# Redesigning a nanobody against a putative PTS EIIA protein

A leucine in a surface loop, surrounded by nanobody side chains, marked the modelled binding site on the target, a putative PTS EIIA protein from Selenomonas. All structures and binding outcomes here were computed, not measured.

Target sequence: MKTILVSNNSLATVLKESLADYTLNPTCEAFCFQHPQHLATSSKLAEYFLACEEQNPQEYYLILADAFGSTAYNETVLLLERLGIRNRATVYTGVSLPMLVQLYDEDDSASDLELWKNLQPILRHAA

Starting nanobody: QVQLVESGGGLVQAGGSLRLSCAASGSTFSNLNMGWYRQAPGKQRDFLAVITTGGNTNYADSVKGRFTISRDNAKNTAYLQMNSLKVEDTAVYYCAAKIRGSPSPLYWGQGTQVTVSS

Computed backbone of the complex, before any changes:
């Protein structure tokens, strides 16, 4: 499973950096859709998905977005649809540092179901 | 509070081996996930290896196959066995600990110097 943080501003990067203070080897990637670089960020995220698909065509993706309806959220969902991998992705909004710390308190074998059970209800599933 | 003390650093020839130790105190060791990091001058601190309370391990790609993390819960100690050392492995090596279920930040040792000569 691949965990991906997305945000309109630097929040995704700051969360990833902050998580490193609480978690040994947090295996997540951060993509920030700051204007005017948001189109370049979309391209980098697309390249990342394509690389993951080449390594494992059955990969599962956990997307943790800043907010429902953000540019980061919208661009990521559109990209998942365009690449035909939306059915292998779970998208949540309202990501926070306490949730990430709790997510990475589990062993690396946690499933999407185990992730859902461990996350607080402040995350909104954005299906 | 968790206190971590690294030992076993030193000078070693390229191709050689070295074993680092990290002695932990101030918390129940069986509740600690243990990790090793390194930092070369002018570079960011790099993750190397982690061993969980359940004994599961993970490694950075740059050291996979050469480095082995282990733990001895009876001695409250984590180890990093480093084989086939390269000059690029020259750095200060840090031990880190996470208390499972705790909201506290990681605990860090003071570091031990490893120097690999050609």
């Amino acid at each position: 499973m691949k965990t991906i943080l997305v945000s309109n501003n630097s929040l995704a990067t700051v969360l990833k950096e902050s998580l490193a203070d609480y978690t040994l080897n947090p295996t997540c990637e951060a993509f920030c859709f700051q204007h005017p670089q948001h189109l370049a960020t979309s391209s980098k995220l697309a390249e990342y998905f394509l690389a993951c698909e080449e390594q494992n065509p059955q990969e599962y993706y956990l997307i943790l977005a800043d907010a429902f309806g953000s540019t980061a959220y919208n661009e990521t969902v559109l990209l998942l649809e365009r690449l035909g991998i939306r059915n292998r992705a779970t998208v949540y909004t309202g990501v926070s540092l306490p949730m990430l710390v709790q997510l990475y308190d589990e062993d690396d074998s946690a499933s999407d179901l185990e992730l859902w059970k461990n996350l607080q209800p402040i995350l909104r599933h954005a299906a | 509070q968790v206190q971590l003390v690294e030992s076993g650093g030193g000078l070693v020839q390229a191709g050689g081996s070295l074993r680092l130790s990290c002695a932990a105190s101030g918390s129940t060791f069986s509740n600690l996930n243990m990790g090793w990091y390194r930092q070369a001058p002018g570079k960011q601190r790099d993750f190397l290896a982690v061993i969980t309370t359940g004994g599961n391990t993970n490694y950075a790609d740059s050291v996979k196959g050469r480095f082995t993390i282990s733990r001895d819960n009876a001695k409250n100690t984590a180890y990093l066995q480093m084989n086939s050392l390269k000059v690029e492995d020259t750095a200060v090596y840090y031990c880190a600990a996470k208390i499972r279920g705790s909201p506290s930040p990681l605990y860090w040792g003071q570091g031990t110097q490893v120097t690999v000569s050609s």

Numbering is sequential along each chain, without antibody conventions. The binder's Y37, F47 and V50 lay against the target's L24 and N25, while its CDR3 reached target residues D21 to L24, D105 and D107. Each round made substitutions in the best binder so far, called the reference.

## Round 1: N58P+L106V

N58 in CDR2 grazed the target's N25. L106 in CDR3 packed against target residues D21 to L24 and shared a backbone hydrogen bond with D21. With N58P+L106V, the binder was predicted to bind less tightly, and no reliable pose emerged. Valine may have been too short, or proline may have distorted CDR2.

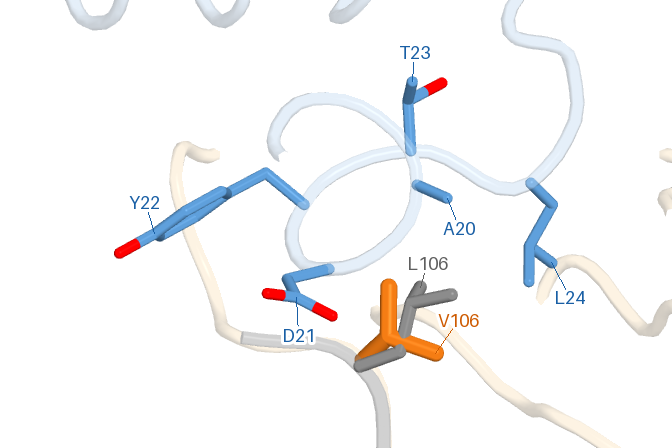
L106V near target D21 to L24, with the old side chain gray, the new one orange and target residues blue. Here and below, any dashes link polar atoms that lie close in one sampled model; some don't hold up in repeat predictions, and the text doesn't count them.

## Round 2: N58E+K98R+P103F

K98 in CDR3 touched the target's L24 and hydrogen-bonded to its Y22 backbone, while N58 and P103 only brushed the target. One would expect this variant to bind about as tightly as the reference, which stayed in place. R98 kept lysine's contacts, E58 hydrogen-bonded to target N25, and F103 covered target Y22, L97, P98 and V101. Gains and costs may have cancelled.

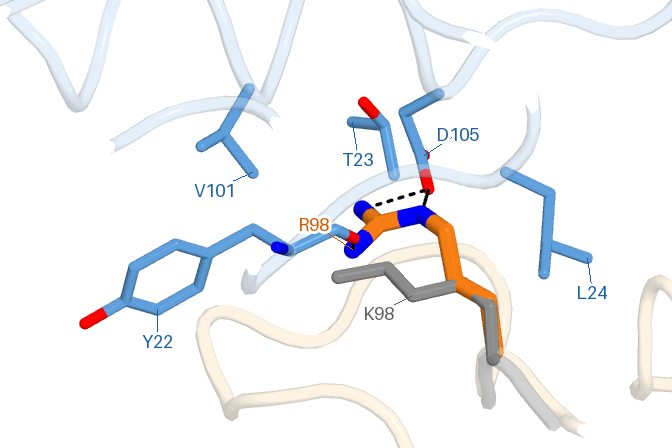
K98R near target Y22, L24 and D105.

## Round 3: R100K+P103F

R100 in CDR3 formed a salt bridge with target D107 and a hydrogen bond to the D105 backbone. P103 skimmed target Y22. Owing to R100K+P103F, the modelled complex strengthened, and this became the reference. K100 made little contact, but F103 again covered the hydrophobic patch, and K98 traded its hydrogen bond for a salt bridge to target D105 and packing on Y22. Burying the patch probably helped, though neither substitution was tested alone.

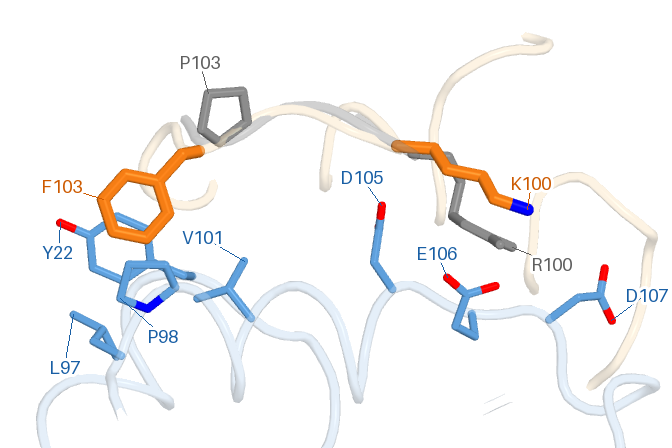
R100K+P103F near target Y22, L97, P98, V101, D105 and D107.

## Round 4: N33V+K98Y+K100R

N33 in CDR1 and K100 touched the target lightly, whereas K98 paired with its D105. With these substitutions, predicted binding was weaker. V33 and T52 met target E106, R100 rested on D107, and Y98 hydrogen-bonded to D105 and the E106 backbone. These contacts may not have repaid the lost salt bridge.

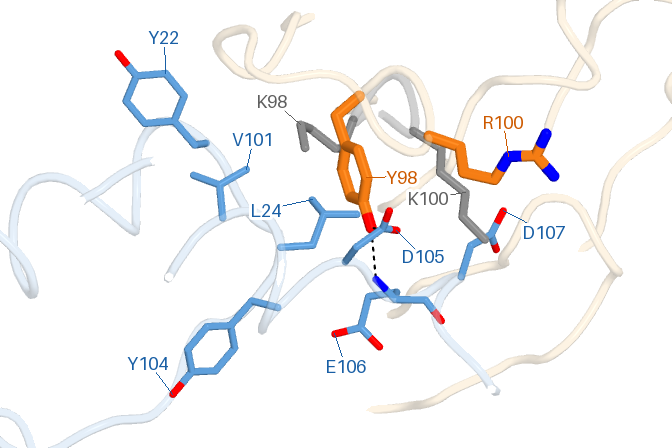
K98Y+K100R near target L24, D105, E106 and D107.

## Round 5: N58E+K98R

N58 still grazed target N25, and K98 packed on target Y22 and L24 beside its salt bridge. One would expect this variant to bind more weakly than the reference. R98 kept the bridge and gained hydrogen bonds to the target's backbone but left Y22, while E58 bonded to N25. The contacts offered no clear explanation, though glutamate may have been unwelcome near an acidic target.

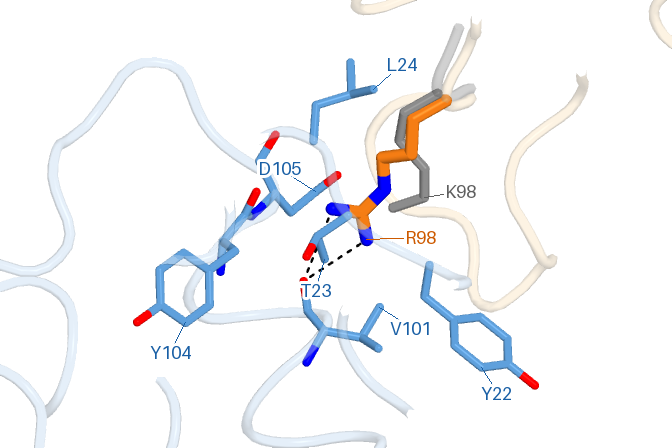
K98R near target V101, Y104 and D105.

## Round 6: N56R+S104E+P105K

N56 in CDR2 hovered by target D107 to S109. In CDR3, S104 brushed target Y22 and P105 packed on it. Owing to these substitutions, the computed complex strengthened, and all were carried forward. R56 lay against target D107 and hydrogen-bonded to its backbone, K105 reached D21 as well as Y22, and E104 remained peripheral. Positive charges beside aspartates plausibly contributed.

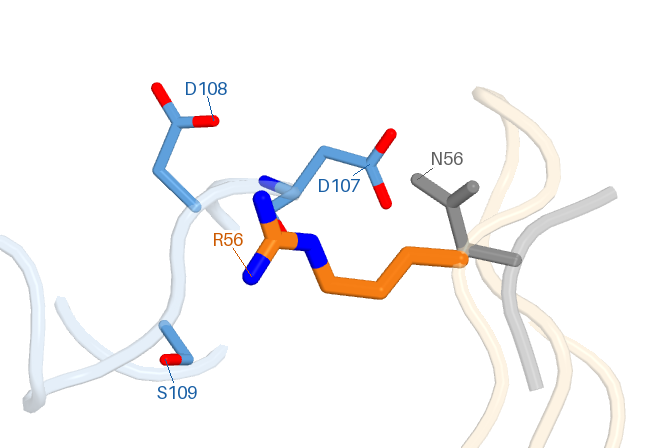
N56R near target D107, D108 and S109.

## Round 7: R56M+K98G+E104D

R56 held target D107, K98 bridged to target D105, and E104 scarcely met target Y22. With R56M+K98G+E104D, the binder was predicted to bind less tightly. None of the new residues made more than glancing contact. Removing positive charges from this acidic surface was the likely cost.

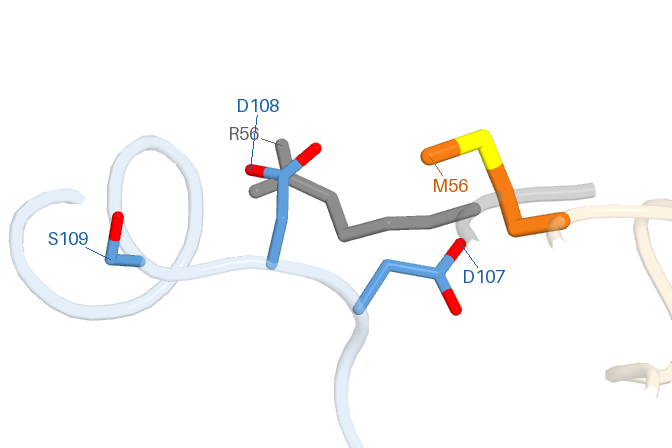
R56M near target D107, D108 and S109.

## Round 8: N33E+L106F

N33 lay at the fringe of target L24 and D105, while L106 fitted along target D21 to L24. One would expect this variant to bind far more weakly than the reference. It could not be placed with confidence. Phenylalanine may have been too bulky, or target D105 may have repelled the glutamate.

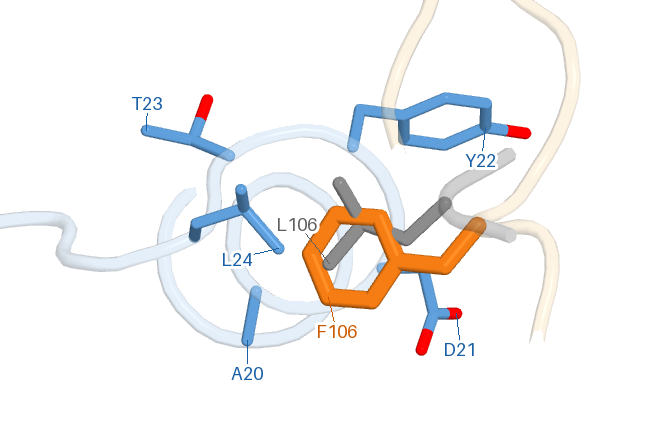
L106F near target D21 to L24.

## Round 9: K98L+F103P+L106R

K98 supplied the salt bridge to target D105, F103 covered the hydrophobic patch, and L106 lined target D21 to L24. Owing to these substitutions, the predicted complex weakened greatly, leaving no dependable pose. So much of CDR3's contact surface changed that no single cause could be identified.

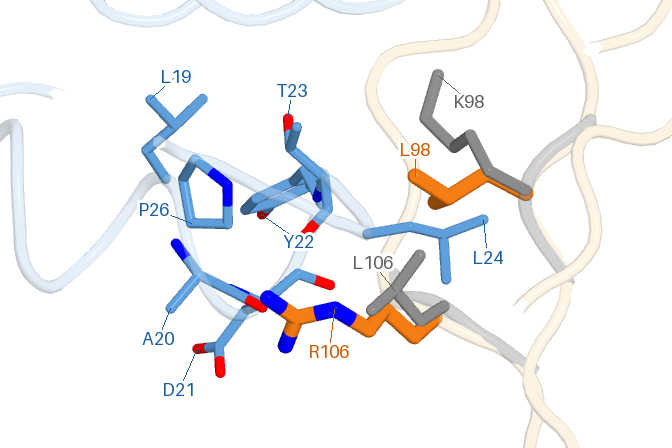
L106R+K98L near target D21 to L24, with the variant laid onto the earlier design's pose.

## Round 10: V50Y+K98R

V50 in CDR2 touched target L24, and K98 contacted target Y22, L24 and D105. With V50Y+K98R, the binder was predicted to bind more tightly and became the reference. Y50 spanned target L24 and N25, while R98 kept L24 and the salt bridge. Since K98R had brought no net gain in earlier combinations, the broader tyrosine seemed the likelier contributor.

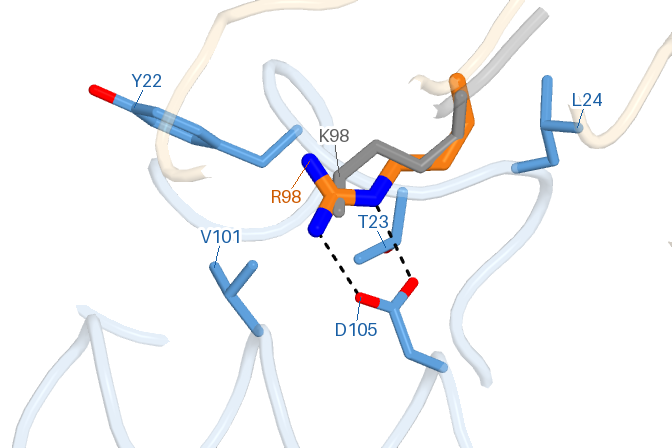
K98R near target Y22, L24 and D105.

## Round 11: G54D+R98Y+F103Y

G54 in CDR2 skirted target D107, R98 paired with target D105, and F103 covered the patch. One would expect this variant to bind more weakly than the reference. Y103 kept the patch contacts, but D54 found no steady partner and K100 left target D105. Y98 packed on the target and hydrogen-bonded to its Y104 backbone, yet, as in round 4, losing the charge may have mattered more.

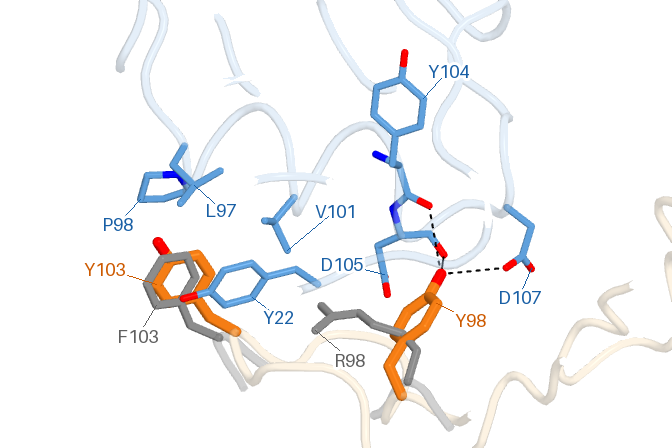
R98Y+F103Y near target Y22, L97, P98, V101 and D105.

## Round 12: Y50F+R56G

Y50 lay on target L24 and N25, and R56 bonded to the target's D107 backbone. Owing to Y50F+R56G, the modelled complex weakened. F50 preserved the packing and added target E106, whereas G56 lost steady contact. That suggested the missing arginine, though tyrosine's hydroxyl could also have mattered.

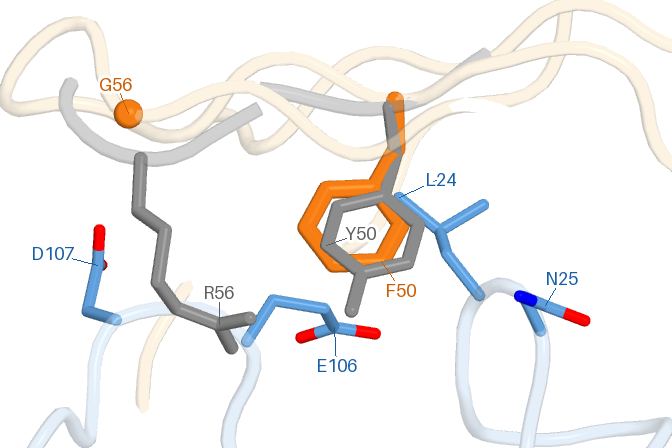
Y50F+R56G near target L24, N25, E106 and D107.

## Round 13: R56T+F103V+K105Y

R56 bonded to target D107, F103 filled the patch, and K105 lay on target D21 and Y22. With these substitutions, predicted binding was far weaker. Y105 kept its neighbours, but T56 disengaged and V103 reached only target V101. R98 lost its salt bridge and L24 packing, and K100 left D105. New contacts with target E106 apparently could not compensate.

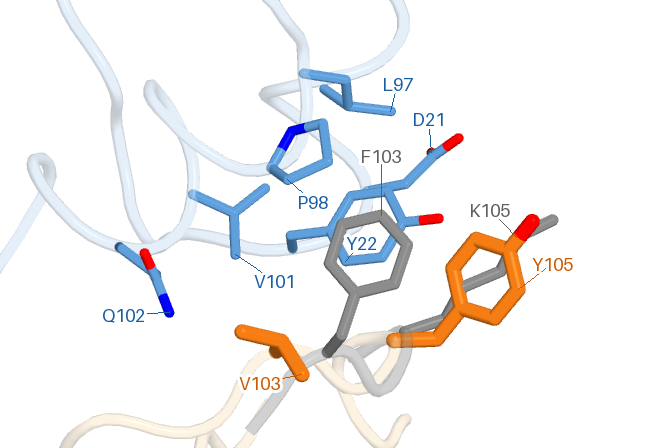
F103V+K105Y near target D21, Y22, L97, P98 and V101.

## Round 14: G35E+N58P

G35 in CDR1 barely met target L24, as N58 did target N25. One would expect this variant to bind far more weakly than the reference. No credible pose was found. Glutamate may have crowded the leucine, although N58P had also accompanied the lost pose in round 1.

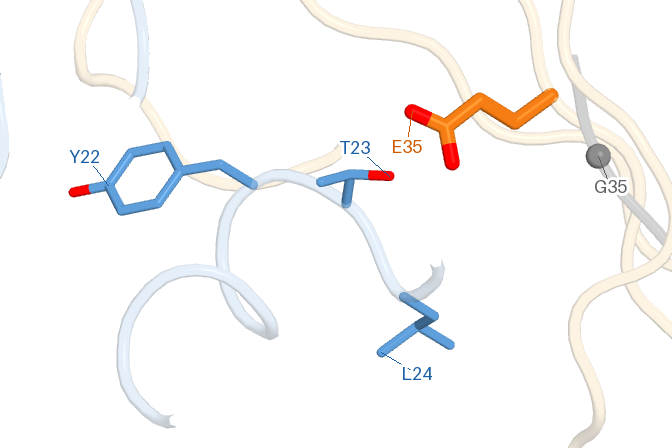
G35E near target Y22, T23 and L24.

## Round 15: G35H+G101S+L106S

G35 bordered target L24, G101 in CDR3 made a backbone hydrogen bond to target D105, and L106 packed along target D21 to L24. Owing to these substitutions, the computed complex weakened sharply and its pose became uncertain. Crowding at either glycine, or loss of leucine's packing, could have been responsible.

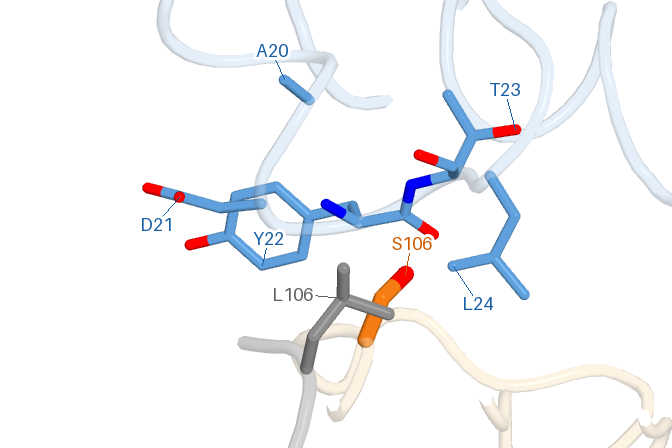
L106S near target D21 to L24.

## The final design

The best design came from round 10 and carried V50Y+N56R+K98R+R100K+P103F+S104E+P105K. It had a confidently modelled interface and was predicted to bind far better than the start.

Final nanobody: QVQLVESGGGLVQAGGSLRLSCAASGSTFSNLNMGWYRQAPGKQRDFLAYITTGGRTNYADSVKGRFTISRDNAKNTAYLQMNSLKVEDTAVYYCAARIKGSFEKLYWGQGTQVTVSS

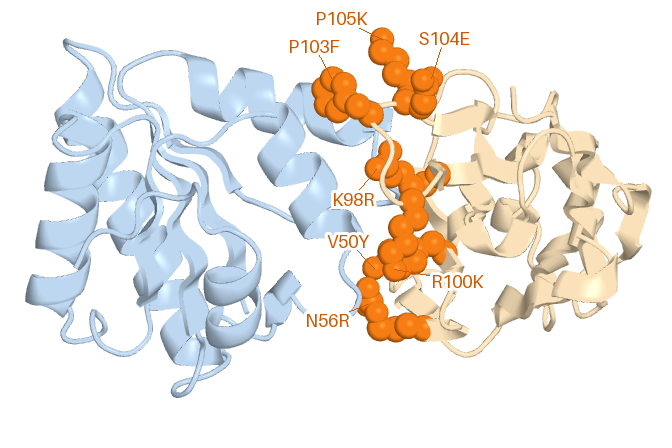
The final complex, with the target pale blue, the binder pale orange and side chains differing from the start as orange spheres.

## What this target wants

The predictions favored enclosing the target's L24 and N25 with the binder's aromatic Y37, F47 and Y50, keeping L106 along target D21 to L24, and covering target Y22, L97, P98 and V101 with F103. Around these contacts they favored positive charge: arginine at binder position 56 for target D107, arginine or lysine at 98 for target D105, and lysine at 105 near target D21. The binder's K100 and the backbone of G101 also met target D105.

The predictions disfavored replacing L106, enlarging G35, placing proline at 58, shrinking F103 or removing the charge at 56 or 98. Acidic residues at binder positions 33, 54 and 58 never featured in an improvement, although E104 did. Because substitutions always came in groups, each of these preferences remains an inference.